# Designing an antibody against a Nitrosospira HAF repeat

The target is a probable extracellular repeat protein of the HAF family from an unclassified Nitrosospira, and the sequence may be just one domain of it.

Target sequence: MNIHRCYPLRNLILGAVLTVGFASSALAQELRAVLVDLNSKEVTNLGTLGGDLSYASGINDLGQVVGTSSTDKGQRHAFITGPNGAGMTDLGTLGGDFSYPNGINDAGQVVGQNGNGYAFITGPDGMGMLDLN

The site is mostly strand, with a few loop residues. It lies mainly along I80 to D90 and I121 to L130, stretches rich in glycine, which leaves the backbone accessible.

The binder is an antibody Fv.

Starting design: VH: EVQLQQSGAELVRPGALVKLSCKASGFSITEDYMHWVKQRPEQGLELIGWIYAPFGQIIYDPKFQDKASITADTSSNTAYLQLSSLTSEDTAVYYCARLSSPKDTYWGQGTTLTVSS VL: DIKMTQSPSSMSASLGESVTITCKASRDVSDRLSWYQQKPWKSPKTLIYYASQLYDGVPSRFSGSGSGQDYSLTISSLESDDTATYYCLQAYNNLYTFGSGTKLELK

Computed backbone of the complex, before any changes:
């Protein structure tokens, strides 16, 4: 019996950092999803798809994070990162106005909803998007 | 144990058609993308395309759009690459591979295709 | 199409030296970049995935770095077993693109 499956403790948690500032008496807000490694205390800012906001919704055992980010065109898109929060990839919308994730498995397949009113699923590593109607 | 077992070497004439096979064991070809890669003698690696059987999705690099046909038979757990209108430019080693799952990548042993007049 | 510019095309180095191989993508590939080693007459094998993650069973003297468009593979303390051709691969979009390869020989 091979006992190498003492599963590594996933010491990663999701968080957010809110930055609030003033510019010419206007309130400015930015929200960024972060990934925290509880062993090293390292905080990784996950970034955005070009807009002001991102937040995280799920994580798998590789440390791939899914969440929602605003784009430079003002839309909200589901995203997936690489392992341990590396990089941010837009999952797209299949032509709708928005998408957001509901879950991720350890193969990096993502389920969620898009603005077409349908659930979606991706292939591994967030590749492709198929409407589930 | 995971393996991608490819069909044996082929020696064919120009203008012929050939179908290469890649049988997976240790996993189902429905679990991931199955890729085909070409390597000409003393040259680098080129993607031909891939298939994702659960979605029925097949993608080709434009250079191979009119040359290659990728299919899969999930009941035999086998992916196929068909090459048509063969020329000397098609002389190469052809690999099947599973490349999309970052912690589970695998390569077949390669099939040598020689196109000779 | 994402073009990968890999350099150098070949190099020679001595045992115990450290060498660096680079790949530049024509656009940001968001760390979806892998490094492969291919020995003569053998299939490629994975060294690094997601730019910097060490594949299981690969010695720690291999390391990857970079982000955006610029990525590097570093091999420290070269051993004779490291004689091979090295390729990067971007997997950002549906049409994966390999670098042209770097042939490494020991002096």

Binder residues carry H: for the heavy chain or L: for the light chain, and target residues have no prefix. Numbering is sequential along each chain. All structures and outcomes are computed, and none is confirmed by experiment. Each mutant is compared with the parent sequence, the best design up to that point.

## CDR-L3 beside M127

Problem: Is predicted binding gained or reduced with L:N93V?

Solution: Reduced, by a wide margin, so the mutation is dropped. L:N93 only grazes M127, and the mutant cannot be placed reliably on the target. So slight a contact does not explain the loss. One possibility is that valine, which branches close to the backbone, disfavors a loop shape that asparagine allows.

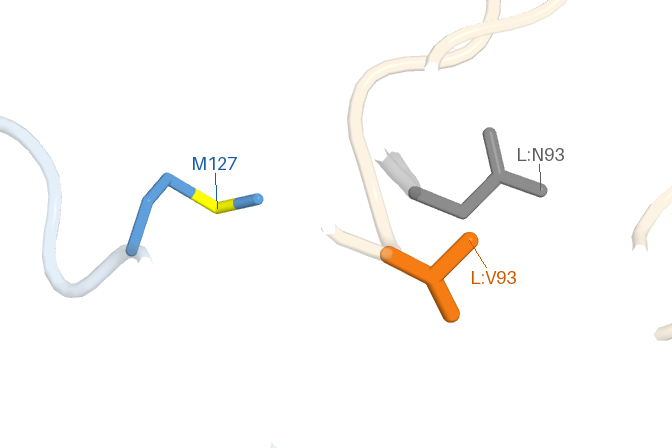
L:N93V beside M127, with the old side chain in gray, the new one in orange and the target in blue. Here and below, any dashes link polar atoms that lie close in one sampled model; the description keeps to bonds found in a majority of the models.

## CDR-H2 and neighboring CDR-H1

Problem: What does H:Y52W do to the interaction with the target?

Solution: It is predicted to loosen the interaction, and the parent sequence stands. H:Y52 rests against G123 and P124, where glycine and proline offer a good seat for an aromatic ring. The tryptophan mutant has no dependable bound structure, so we can only infer that its larger ring system fits this spot less well.

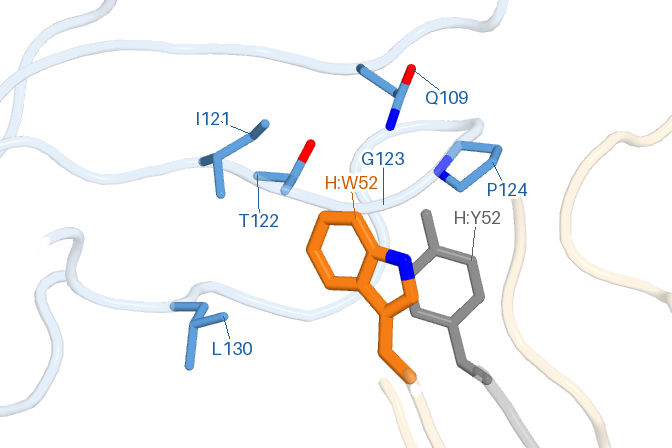
H:Y52W with target residues Q109, I121 to P124 and L130.

Problem: Does H:F55K leave the binder's affinity intact?

Solution: No, predicted affinity drops sharply, and phenylalanine stays. H:F55 covers I121, T122, G123 and L130, a largely nonpolar patch. With lysine, the binding arrangement becomes uncertain. A flexible, charged side chain is probably a poor substitute for a flat hydrophobic ring, since burying a charge against isoleucine and leucine is costly.

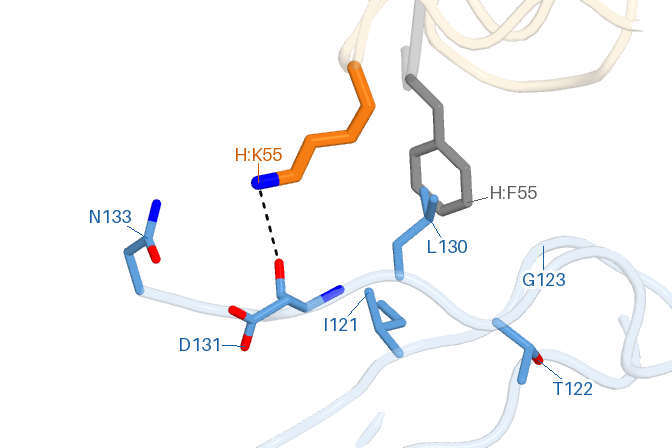
H:F55K with target residues I121 to G123, L130, D131 and N133.

Problem: Is binding expected to be gained or reduced with H:T30D + H:P54G?

Solution: Greatly reduced in the prediction, so neither mutation is kept. Neither original residue contacts the target consistently, and the mutant yields no trustworthy complex, so contacts offer no explanation. Glycine may relax the loop that presents H:F55, or the new charge may be unfavorable, but the effects cannot be separated.

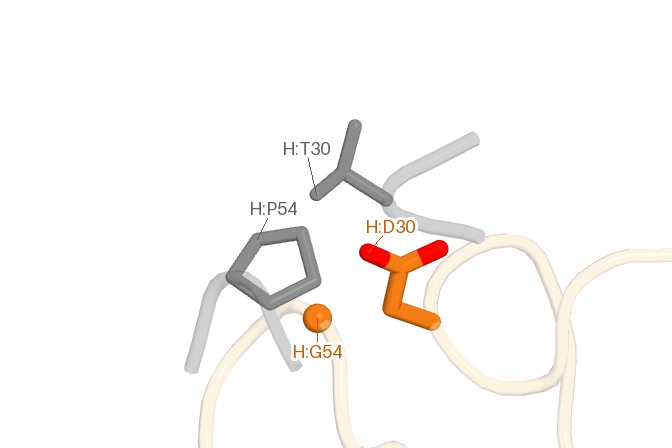
H:T30D + H:P54G, with no target residue near enough to be drawn.

Problem: What does H:Q57M do to the interaction?

Solution: It tightens the modelled interaction, and this mutant becomes the parent sequence. H:Q57 has no lasting contact, whereas H:M57 lies against G128. Methionine is flexible and nonpolar, which may help it settle on the surface a glycine leaves open. H:Y33 also gains a hydrogen bond to the P124 backbone, so part of the benefit may be indirect.

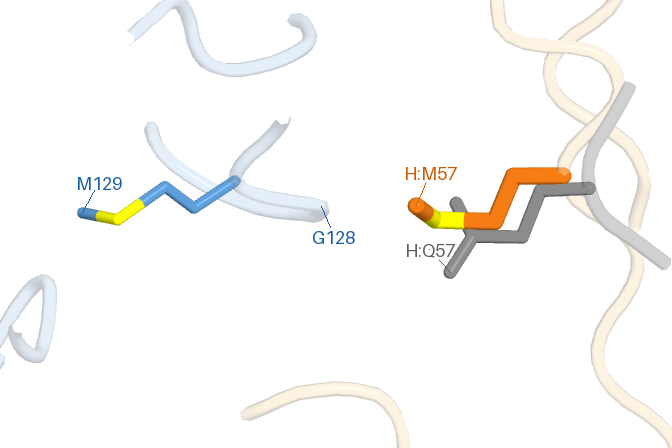
H:Q57M with target residues G128 and M129.

## CDR-H3 and CDR-L1

Problem: Does H:S100T leave affinity intact?

Solution: Yes, computed affinity is about the same, and the parent sequence keeps serine. H:S100 in CDR-H3 brushes D125 and M127, while threonine sits more fully against D125. It retains the hydroxyl and adds a methyl group, which seems to fit without offering a clear advantage.

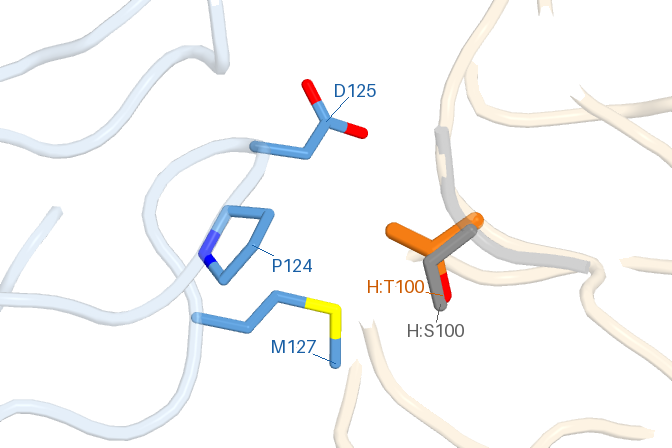
H:S100T with target residues P124, D125 and M127.

Problem: Is predicted binding gained or reduced with L:D31M?

Solution: Gained, and the mutation is carried forward alongside H:Q57M. In the parent sequence, L:D31 in CDR-L1 touches G87, whereas methionine spans both A86 and G87. Neither target residue offers a charge to complement aspartate, so a longer, nonpolar side chain plausibly suits the patch better.

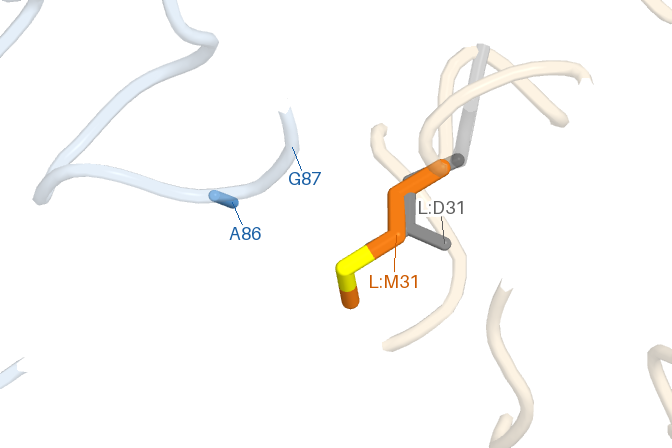
L:D31M with target residues A86 and G87.

Problem: What does H:D104N do to the interaction with the target?

Solution: Nothing notable; the predicted interaction holds, and the mutation is not adopted. Neither aspartate nor asparagine makes a persistent target contact from this CDR-H3 position. The swap removes a charge while nearly preserving shape, which suggests that this charge matters little to the interface.

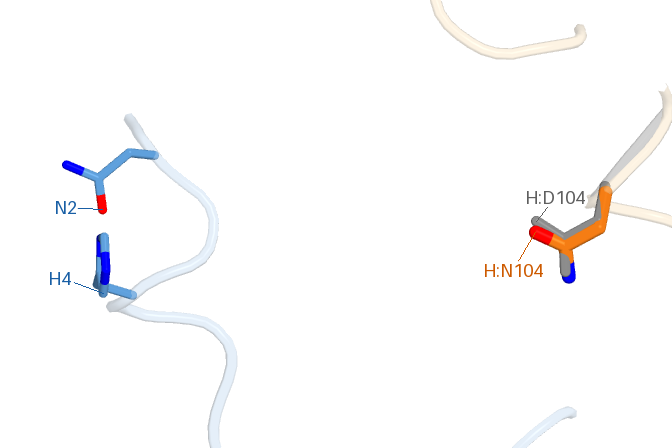
H:D104N with target residues N2 and H4.

## CDR-H1 and CDR-L2 around the target's prolines

Problem: Does H:Y33W + L:Q53F leave affinity where it is?

Solution: No, predicted affinity actually increases, and both mutations join the parent sequence. H:Y33 lies over G123, P124 and M127 and hydrogen bonds to the backbones of P124 and M127. Tryptophan covers P124, M127 and G128, keeping only the bond to M127. In CDR-L2, L:Q53 skims P83, N84 and A86, while phenylalanine settles against P83 and A86.

Elsewhere, L:N94 gains contact with M127 and a hydrogen bond to the G128 backbone, and H:M57 loses its contact with G128. Both new aromatic side chains plausibly suit these nonpolar surfaces, but neither mutation is tested alone, so the credit belongs to the pair.

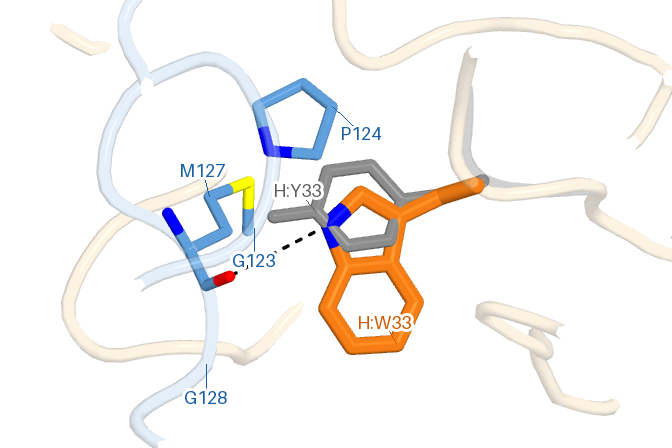
H:Y33W with target residues G123, P124, M127 and G128.

Problem: Is modelled binding gained or reduced with L:Y50G?

Solution: Severely reduced, so tyrosine stays. L:Y50 bridges the main stretches of the site, contacting G82, P83 and D125 and hydrogen bonding to D125. Glycine has no side chain to do this and makes only faint contact with A86. L:M31 also loses A86, and L:F53 loses P83.

The heavy chain picks up contacts: H:W33 bonds to the P124 backbone, H:M57 meets G128 again and H:P102 reaches P83. These apparently cannot make up for the missing tyrosine.

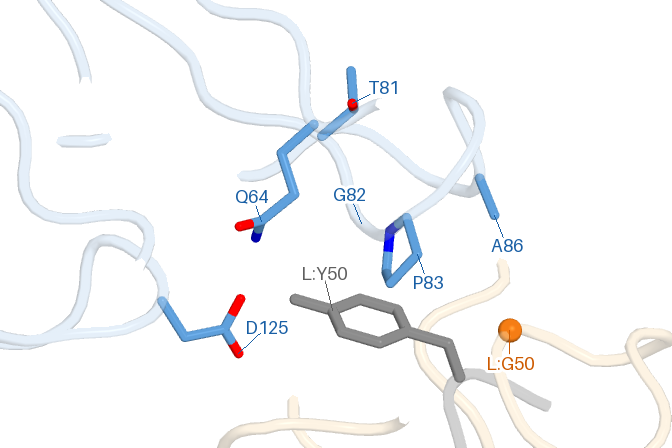
L:Y50G with target residues Q64, T81 to P83, A86 and D125.

Problem: What does L:Y50E + L:F53Y do to the interaction?

Solution: It greatly loosens the predicted interaction, and both mutations are discarded. L:E50 still meets P83 but gives up G82 and D125, hydrogen bond included. L:Y53 has no stable contact in place of the phenylalanine's hold on P83 and A86. H:F55 loses G123, L:M31 loses G87 and L:S30 loses its bond to the M88 backbone, although H:W33 and L:Y92 gain backbone bonds to P124 and M88, respectively.

Glutamate may be repelled by D125 and, like glycine, it lacks a ring. Losing L:Y50 could therefore explain both results, but the added hydroxyl of L:Y53 may also contribute here.

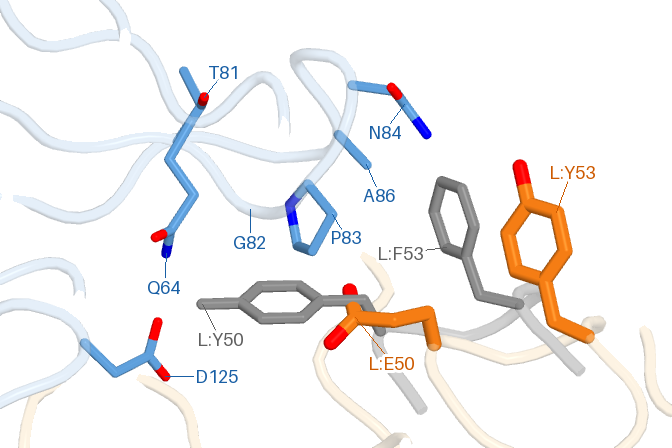
L:Y50E + L:F53Y with target residues Q64, T81 to N84, A86 and D125.

## CDR-L3 and CDR-L1 along the target backbone

Problem: Does L:N94V leave the binder's affinity intact?

Solution: No, computed affinity falls steeply, and asparagine is retained. Both side chains touch M127, but valine lacks the amide group, and the hydrogen bond to the G128 backbone disappears. L:Y92 also loses T89, and L:Y96 loses M127. This suggests that asparagine both anchors to the target and helps position the rest of CDR-L3.

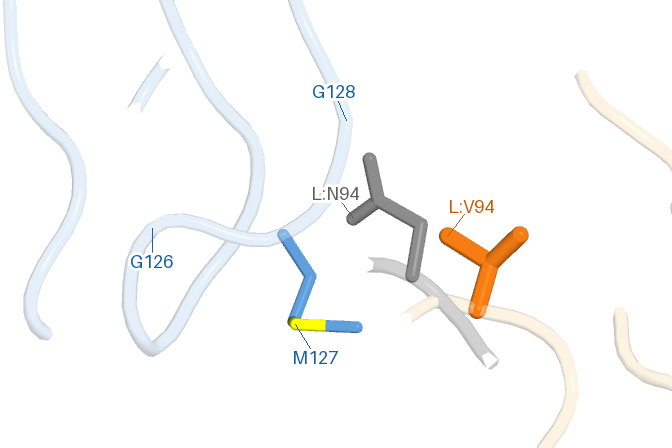
L:N94V with target residues G126, M127 and G128.

Problem: Is binding gained or reduced with L:S30T?

Solution: Neither; predicted binding is essentially unchanged, and serine stays. L:S30 hydrogen bonds to the M88 backbone. Threonine instead rests against M88 and T89 and hydrogen bonds to T89, in what appears to be an even trade.

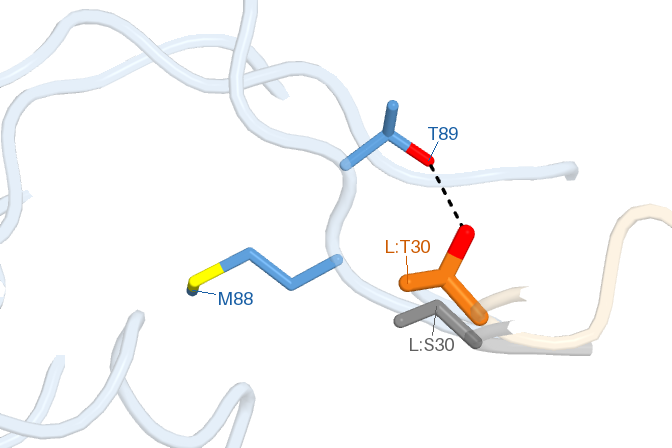
L:S30T with target residues M88 and T89.

Problem: What does L:S30G do to the interaction with the target?

Solution: Nothing notable; the interaction is expected to hold, and the parent sequence stands. Glycine gives up the bond to M88 and only lightly touches A86, G87 and M88, while L:Y92 gains a hydrogen bond to the D90 backbone. Taken with the threonine result, this suggests that the serine's bond is either minor or easily replaced.

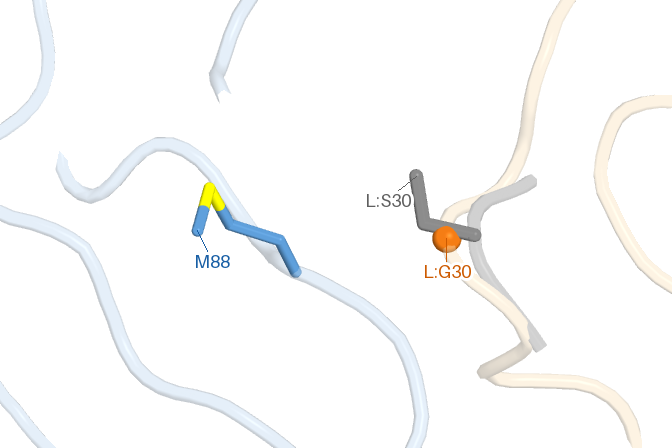
L:S30G with target residue M88.

## The whole interface

The best design is H:Y33W + H:Q57M + L:D31M + L:Q53F. It is predicted to bind far better than the starting design, and its interface is modelled with confidence.

Final design: VH: EVQLQQSGAELVRPGALVKLSCKASGFSITEDWMHWVKQRPEQGLELIGWIYAPFGMIIYDPKFQDKASITADTSSNTAYLQLSSLTSEDTAVYYCARLSSPKDTYWGQGTTLTVSS VL: DIKMTQSPSSMSASLGESVTITCKASRDVSMRLSWYQQKPWKSPKTLIYYASFLYDGVPSRFSGSGSGQDYSLTISSLESDDTATYYCLQAYNNLYTFGSGTKLELK

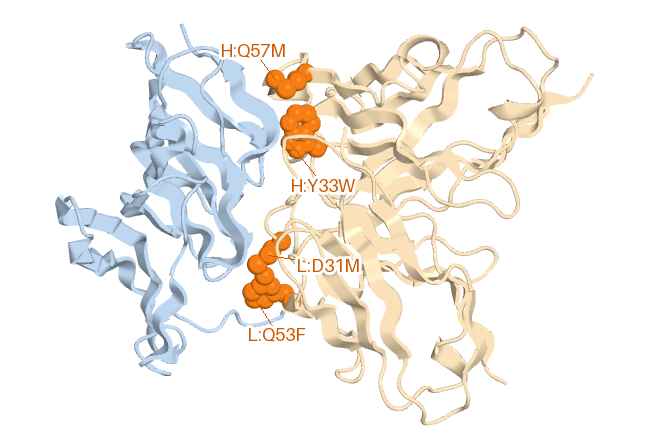
The final complex, with the target in pale blue, the binder in pale orange and the side chains that differ from the start as orange spheres.

The predictions favor aromatic side chains over the target's glycines, prolines and nonpolar patches. H:F55 covers the I121 and L130 patch, H:Y52 lies on G123 and P124 while bonding to Q109, and L:Y50 links P83 with D125. H:W33 and L:F53 are favored as a pair. Methionine is preferred to aspartate at L:31, facing A86 and G87. It is also favored when introduced at H:57, although its G128 contact is absent from the final complex.

Polar groups are favored where they have a partner, notably L:N94 at the G128 backbone. L:R32 forms a salt bridge with D125, though no mutant tests its importance. L:30, H:100 and H:104 tolerate the small changes tried, without predicted gain.

The predictions argue against lysine at H:55, tryptophan at H:52, removing the ring at L:50, valine at L:93 or L:94, and the combination H:T30D + H:P54G.